Interviewer: The target is a helix-turn-helix domain-containing protein from Ktedonobacterales: MSQRRSDVVLAPVMQSGDVPLLLLTITQAAQRLNVSRSLLYDLVLSGEMVSIKIKKARRIPVAELEAFIQKQLQGGKDDE

The starting antibody Fv, numbered sequentially along each chain, is: VH: EVKLHQSGAELVNPGASVKISCKAPGYPFNYQRIEWVKQRPGHGLEWIGEIIINSGKTNYNEKFKDKATFTADTSSNTAYMQLSSLTSDDSAVYYCAKDAFAYWGQGTTVTVSS VL: DIELTQSPSSMYASLGERVTITCKASQDVDYFLNWFQQKPGKSPKTLIYHTDELQDGVPSRFSGSGSGQDYSLIISSLEFEDMGIYYCLQLNKSPRTFGGGTKLELK

Computed backbone of the complex, before any changes:
Amino acid sequence: MSQRRSDVVLAPVMQSGDVPLLLLTITQAAQRLNVSRSLLYDLVLSGEMVSIKIKKARRIPVAELEAFIQKQLQGGKDDE
Amino acid sequence: EVKLHQSGAELVNPGASVKISCKAPGYPFNYQRIEWVKQRPGHGLEWIGEIIINSGKTNYNEKFKDKATFTADTSSNTAYMQLSSLTSDDSAVYYCAKDAFAYWGQGTTVTVSS
Amino acid sequence: DIELTQSPSSMYASLGERVTITCKASQDVDYFLNWFQQKPGKSPKTLIYHTDELQDGVPSRFSGSGSGQDYSLIISSLEFEDMGIYYCLQLNKSPRTFGGGTKLELK
């Protein structure tokens, strides 16, 4: 029995200055999903996780983590 | 500790086909992408293509589109590559890899007899 | 296809020496560049992914850097076990392409 996240918005990542983060580094996104950085990197390469580039920096919108989780919940129980 | 286990070495006749397997560990997510690579002695490495095990979606290097066919079995988390119409140019070590090449299989040697 | 040119193609180095291997891409690969090592008769072992991310289990003497078309693998203090062939690999564009390799030998 897994917790569904369709009705729950991820809490913003906060930094100094009281402005919530909407964009995560690959490392932060991997930490939020509790997966390896190499898997997160692979998800970005495949297009399963949409990223944006701000100059030379690659970032993952928090909304993409939410969408990815919802896709996995809808995809059923592959590890049952 | 991620381990990819490939099927054993093959000695085959010209014109035949061979099917190589790559068993991946289970994933917590509905996504497993397997890369396939050819290495000939002294010729470096060539990307053959990739398959997403769960969906069966493939992407082939155009050079190999008429040589290699990828399939997958989601229930066993196993990817397959079939090489057809074998010639001596197909004699090589074939690798699978996953997670953007972070992990590699042990390799499968295919030898096409002359 | 994106061509990756490694330099040098081979080199000799002494134990404890700092070694730098470079990889130049014909187009921007946007940090989607991996480094791996292969010893004779063995499968590849990934050292670095995404330019500078050290793979689990790889000694900290290995590091990577670069951007755009120009990337480097650095071994801060060479050990005997570091002998082998080193390759770069770009994943920014299809098809994925590999460098020609750099053979590292003990001097």
């Amino acid at each position: 029995m897994s917790q569904r996240r369709s009705d729950v918005v991820l809490a913003p990542v906060m930094q100094s200055g009281d402005v919530p983060l909407l964009l995560l580094t690959i490392t932060q996104a991997a930490q939020r999903l509790n997966v390896s950085r190499s898997l997160l990197y692979d998800l970005v390469l495949s297009g399963e996780m949409v990223s944006i580039k701000i100059k030379k920096a690659r970032r993952i919108p928090v909304a993409e983590l939410e969408a990815f989780i919802q896709k996995q919940l809808q995809g059923g129980k592959d590890d049952e | 500790e991620v381990k990819l286990h490939q099927s054993g070495a093959e000695l085959v006749n010209p014109g035949a086909s061979v099917k190589i397997s790559c068993k991946a560990p289970g994933y917590p997510f509905n996504y497993q992408r397997i890369e396939w690579v050819k290495q000939r002695p002294g010729h470096g490495l060539e990307w053959i293509g990739e398959i997403i095990i769960n969906s069966g979606k493939t992407n082939y290097n155009e050079k190999f589109k008429d040589k290699a066919t990828f399939t997958a079995d989601t229930s066993s988390n196993t990817a397959y590559m079939q090489l057809s119409s074998l010639t001596s140019d197909d004699s090589a070590v074939y690798y699978c890899a996953k997670d953007a090449f972070a992990y590699w299989g042990q390799g499968t040697t295919v030898t096409v007899s002359s | 296809d994106i061509e990756l040119t490694q330099s040098p193609s081979s080199m000799y180095a002494s134990l404890g020496e700092r070694v730098t291997i470079t990889c130049k891409a014909s187009q921007d690969v946007d940090y989607f560049l991996n480094w791996f090592q292969q010893k004779p008769g063995k499968s590849p072992k990934t050292l670095i992914y995404h330019t500078d991310e050290l793979q689990d289990g790889v000694p900290s003497r290995f590091s990577g850097s670069g951007s755009g078309q120009d990337y480097s693998l650095i071994i801060s203090s060479l050990e005997f076990e570091d002998m082998g062939i080193y390759y770069c690999l770009q994943l920014n564009k299809s098809p994925r392409t590999f460098g020609g390799g750099t053979k590292l030998e003990l001097k």

All structures and binding effects here are predicted by computation, not measured in a laboratory.

The first step makes F to Y at heavy position 29, R to L at heavy 33 and L to P at light 91. Is that likely to hurt the interaction?

Designer: Heavy F29 rests on target V35, L39, F68 and Q72, heavy R33 salt-bridges target D42 and touches S46, and light L91 meets target L45. No, predicted binding stays about the same. Y29 trades L39 for a hydrogen bond to the target's L33 backbone, heavy L33 touches D42 without a salt bridge, and P91 keeps L45. Gains and losses may cancel. The starting design remains the current lead.

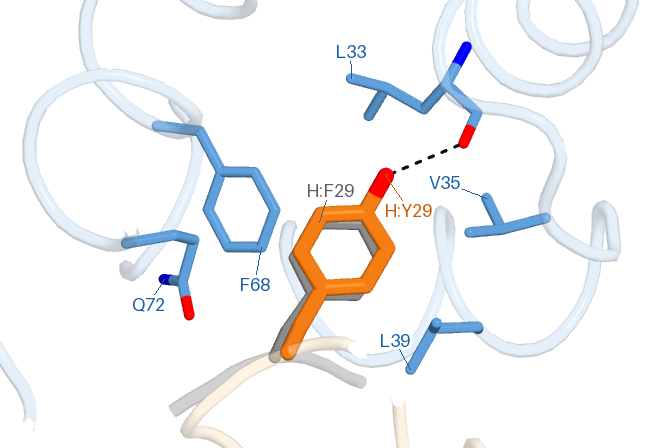
Heavy F to Y at 29 near target L33, V35, L39, F68 and Q72, with the old side chain gray, the new orange and target residues blue. The close-ups each come from a single predicted structure, whose polar contacts are dashed; only those that persist from model to model count as bonds in the text.

Interviewer: Will the target be bound less tightly after E to D at light position 53?

Designer: That glutamate, in CDR-L2, forms a salt bridge with target R37. No, the prediction is tighter binding. Aspartate keeps the bridge, lies against R37 and target Y41, and hydrogen-bonds to Y41. The shorter side chain probably holds its charge where it can serve both. This becomes the current lead.

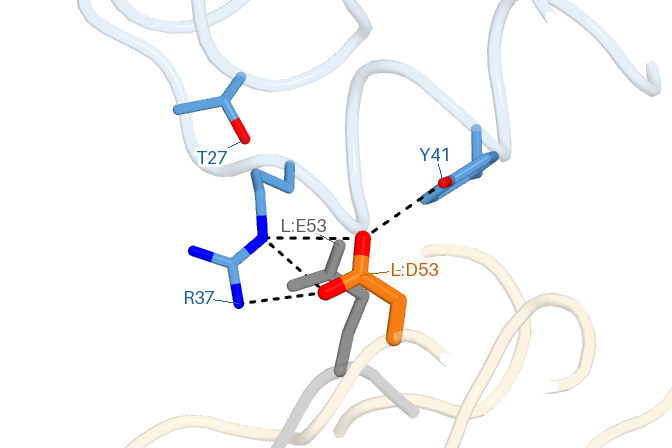
Light E to D at 53, with target T27, R37 and Y41.

Interviewer: Take D to T at heavy 99, Y to N at heavy 103 and F to D at light 32. Is the effect positive, negative or null?

Designer: Heavy D99 contacts target S38 and L39, heavy Y103 grazes S38, and light F32 leans on target L45 and R58. Strongly negative, as predicted, and no reliable pose emerges. Putting a charge beside greasy L45 could be costly, but the edits can't be separated. None is kept.

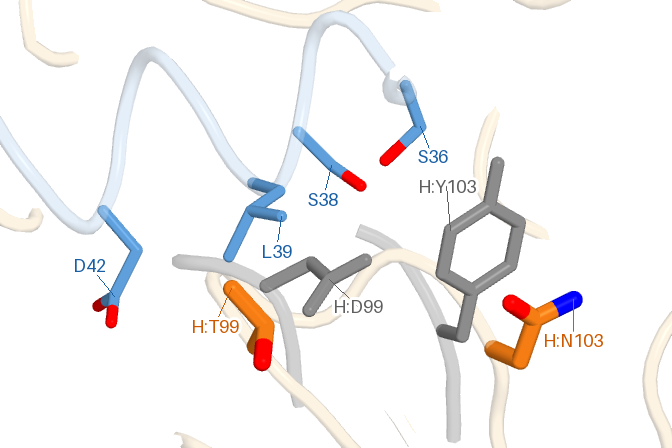
Heavy D to T at 99 and Y to N at 103, with target S36, S38, L39 and D42.

Interviewer: Which way does affinity move with L to V at light 54?

Designer: This CDR-L2 residue hydrogen-bonds to target R37 through its backbone. Predicted affinity stays put. Valine makes the same bond, presumably because it needs no particular side chain. The current lead keeps leucine.

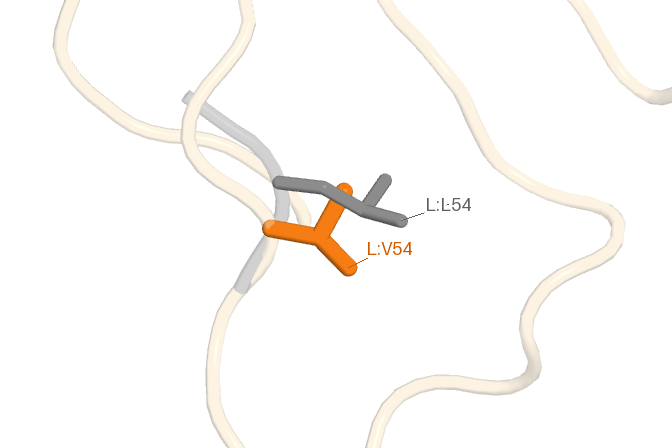
Light L to V at 54, with no target residue close enough to draw.

Interviewer: What about R to H at heavy 33, Y to D at light 31 and Y to S at light 49? Worth it?

Designer: Heavy R33 pairs with target D42, light Y31 touches target K53 and K56, and light Y49 covers target R37, S38 and Y41, hydrogen-bonding to R37. Probably not; binding is predicted to fall. The complex can't be placed with confidence, so any cause is a guess, though serine would leave much of Y49's space empty. These edits are dropped.

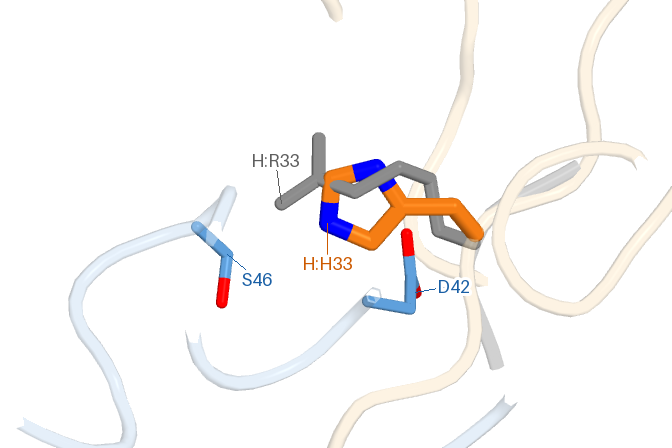
Heavy R to H at 33, overlaid on the earlier design's pose, with target D42 and S46.

Interviewer: Would Y to F at heavy 31 harm the interaction?

Designer: This CDR-H1 tyrosine hydrogen-bonds to target D42 and S46 and sits against L43 and E48. No, binding should stay much the same. Phenylalanine loses those bonds but contacts L43, S46 and E48, suggesting the ring matters more than the hydroxyl. Tyrosine stays.

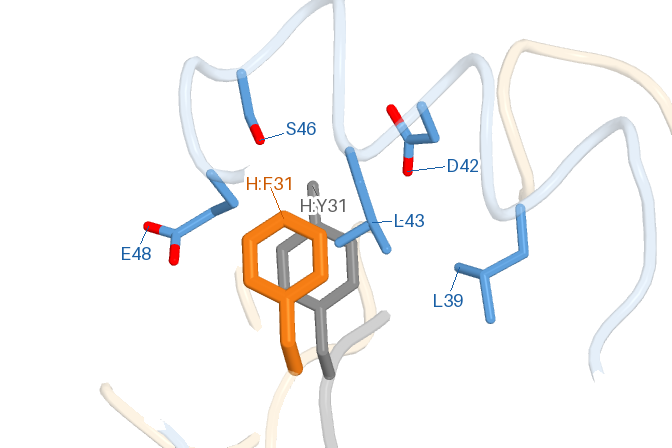
Heavy Y to F at 31, with target L39, D42, L43, S46 and E48.

Interviewer: Is the target held more loosely after Y to L at light 49?

Designer: That's the framework tyrosine lying over target R37, S38 and Y41. No, more tightly, according to the prediction. Leucine gives up R37, hydrogen bond included, and keeps S38 and Y41. A compact hydrophobic group may fit better beside Y41, although the contacts alone don't explain the gain. It joins the current lead.

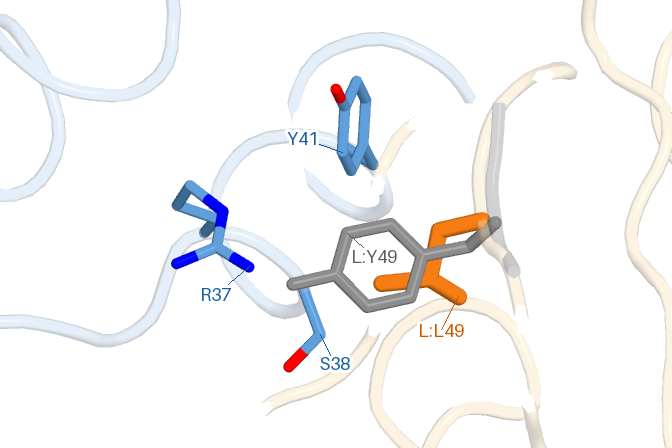
Light Y to L at 49, with target R37, S38 and Y41.

Interviewer: And Y to W at heavy 31: positive, negative or null?

Designer: In the current lead, the tyrosine nestles among target L39, D42, L43, S46 and E48, with hydrogen bonds to D42 and S46. The computed effect is null. Tryptophan touches the same residues without those bonds, so this site seems to accept aromatic rings of different sizes. The edit isn't adopted.

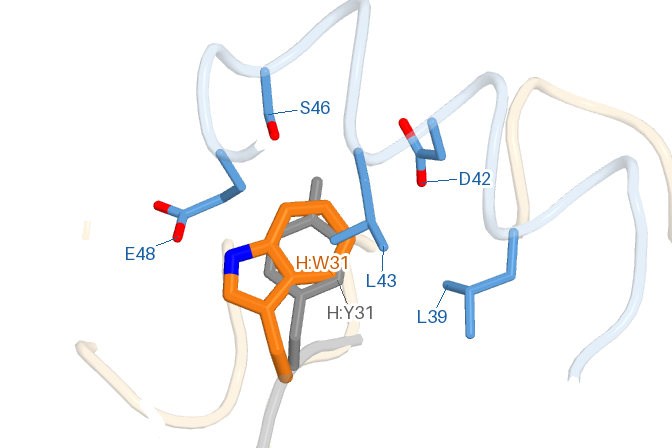
Heavy Y to W at 31, with target L39, D42, L43, S46 and E48.

Interviewer: Where does affinity go with three heavy edits, P to T at 28, R to K at 33 and D to E at 99?

Designer: P28 has no lasting target contact, and R33 bridges to target D42. D99, in CDR-H3, touches target S38 and L39 but sits near the like charge of D42. Predicted affinity goes up. T28 still makes no steady contact, K33 keeps the bridge, and E99 gains hydrogen bonds to target S36 and S38. Glutamate's reach may carry its charge away from D42 toward the serines, though no edit is isolated. All three enter the current lead.

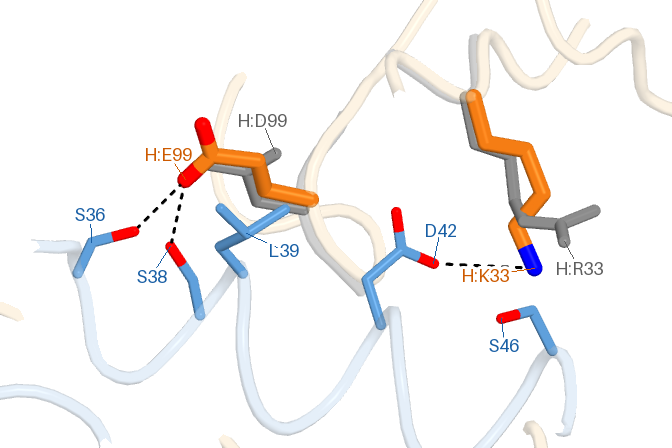
Heavy D to E at 99 and R to K at 33, with target S36, S38, L39, D42 and S46.

Interviewer: Is it worth making N to Q at heavy 30, E to K at heavy 99 and D to S at light 53?

Designer: Heavy N30's backbone bonds to target Q72, heavy E99 holds the target serines, and light D53 engages target R37 and Y41. Probably not; a large drop in binding is predicted, with no trustworthy pose. Reversing one acid's charge and removing the other plausibly undoes the polar contacts around R37. The current lead stands.

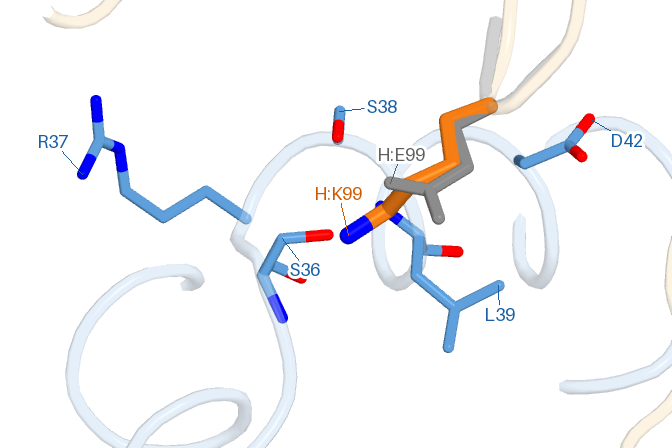
Heavy E to K at 99, overlaid on the earlier design's pose, with target S36, R37, S38, L39 and D42.

Interviewer: In this background, is L to V at light 54 likely to hurt?

Designer: Leucine still offers target R37 its backbone. No, expected binding is essentially unchanged. Valine preserves that bond, again suggesting the side chain matters little. It isn't carried forward.

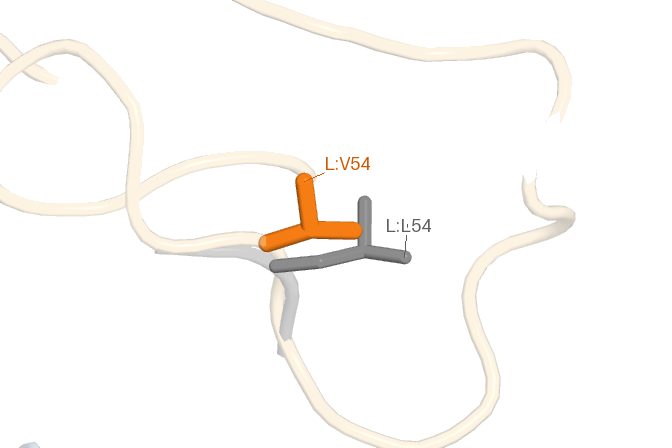
Light L to V at 54, with no target residue within drawing range.

Interviewer: Does the grip weaken with Y to R at light 31?

Designer: This CDR-L1 tyrosine lies against target K53 and K56. No, the modelled grip is about equal. Arginine only brushes K56, so the ring's contacts apparently contribute little. The current lead is unchanged.

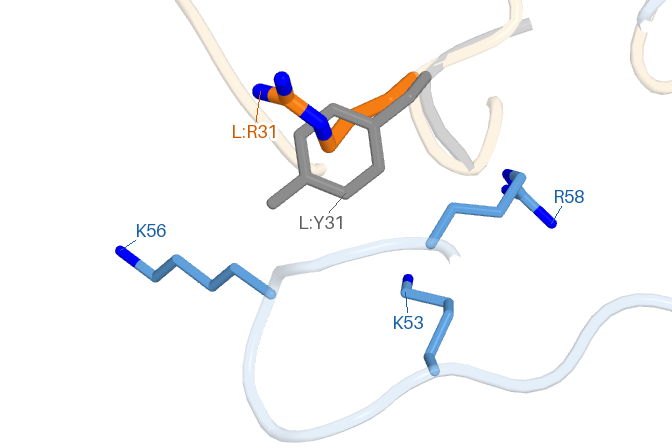
Light Y to R at 31, with target K53, K56 and R58.

Interviewer: Now combine light edits Y to R at 31, L to V at 54 and S to L at 94. Positive, negative or null?

Designer: Y31 meets the target lysines, L54 bonds to target R37, and S94, in CDR-L3, makes no stable contact. The prediction is null. R31 skims K56, V54 keeps the backbone bond, and L94 finds no partner, so little changes at the interface. The set is left behind.

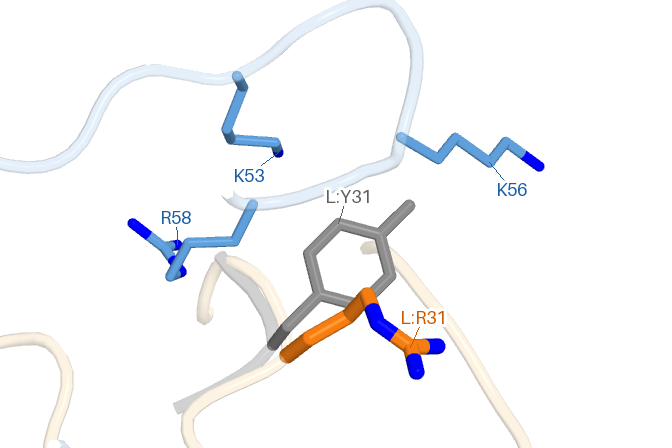
Light Y to R at 31 in the combined variant, with target K53, K56 and R58.

Interviewer: How does affinity move with Q to N at heavy 32, I to N at heavy 52 and Y to R at light 31?

Designer: Neither heavy residue steadily touches the target, while light Y31 contacts target K53 and K56. Upward, in the prediction. Neither asparagine gains a contact, R31 just grazes the lysines, and heavy Y31 regains a hydrogen bond to target D42. Since the arginine alone made no difference, the heavy edits or the combination may help indirectly, perhaps by shaping the loops. This is now the current lead.

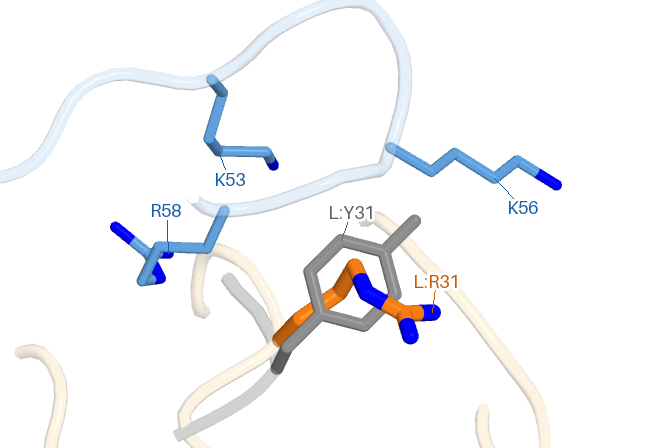
Light Y to R at 31, near target K53, K56 and R58.

Interviewer: Are Y to H at heavy 27, E to D at heavy 99 and H to S at light 50 worthwhile?

Designer: Heavy Y27 touches target L39, and heavy E99 hydrogen-bonds to target S36, S38 and the L39 backbone. Light H50 lies against target Y41 and bonds to R58. Probably not; predicted binding falls sharply. H27 loses its contact, D99 hardly reaches the serines, and S50 only skims Y41. The smaller side chains seem to fall short, though the blame can't be divided. None is retained.

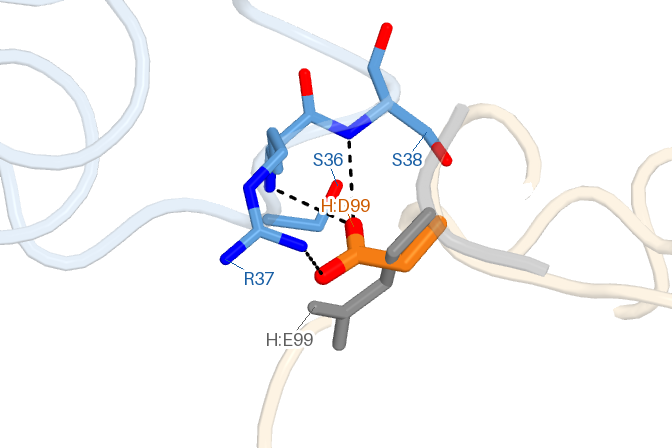
Heavy E to D at 99, with the old binder overlaid on the new pose, beside target S36, R37 and S38.

Interviewer: Would heavy edits N to D at 30, Y to S at 31 and A to R at 100 damage the interaction?

Designer: N30 bonds to target Q72, Y31 fills the site around target L39, D42 and L43, and A100 tucks against target Y41 and D42. Yes, the predicted damage is large. R100 gains a salt bridge with D42, but the pose shifts. D30 and S31 make only glancing contact, and heavy F29 leaves target F68 and Q72. Losing the ring while crowding alanine's spot may be responsible. These edits are discarded.

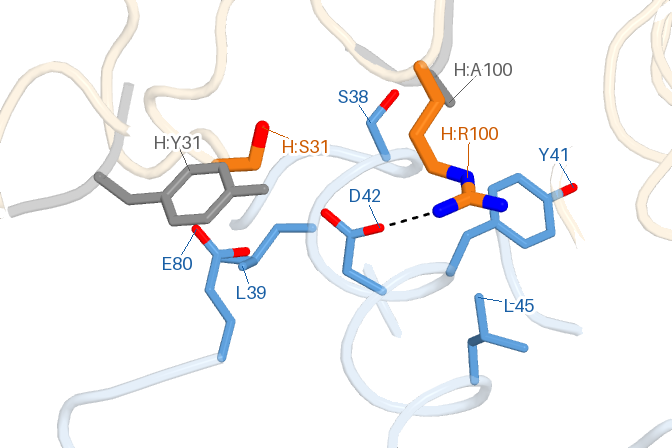
Heavy Y to S at 31 and A to R at 100, with the old binder overlaid on the new pose, beside target S38, L39, Y41, D42, L45 and E80.

Interviewer: Which design comes out best overall?

Designer: The current lead, predicted with a confident interface to bind far better than the start. It carries heavy T28, N32, K33, N52 and E99, and light R31, L49 and D53: VH: EVKLHQSGAELVNPGASVKISCKAPGYTFNYNKIEWVKQRPGHGLEWIGEININSGKTNYNEKFKDKATFTADTSSNTAYMQLSSLTSDDSAVYYCAKEAFAYWGQGTTVTVSS VL: DIELTQSPSSMYASLGERVTITCKASQDVDRFLNWFQQKPGKSPKTLILHTDDLQDGVPSRFSGSGSGQDYSLIISSLEFEDMGIYYCLQLNKSPRTFGGGTKLELK

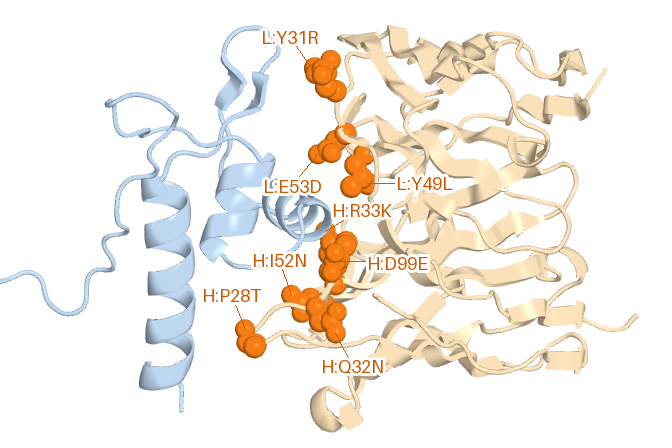
The whole final complex, with the target pale blue, the binder pale orange and side chains that differ from the start as orange spheres.

Interviewer: What does this target want from a binder?

Designer: The predictions favor a binder wrapped around the target helix from R37 to S46. Single edits support a short acid at light 53 for target R37 and Y41, and leucine at light 49 against S38 and Y41. Heavy 31 accepts any of the aromatics Y, F or W beside target L39 and L43.

On evidence from grouped edits, they favor glutamate at heavy 99 for target S36 and S38, a small residue at heavy 100, and light F32 and H50 against the target's L45, Y41 and R58. The best design also has heavy F29 on target V35 and F68, heavy K33 paired with target D42, and light D30 paired with target K53 and R58. Light 31 and 54 tolerate some change.

They disfavor combinations that strip or reverse the acids at light 53 and heavy 99, swap contacting rings for small polar groups, or chase a salt bridge at the expense of the fit.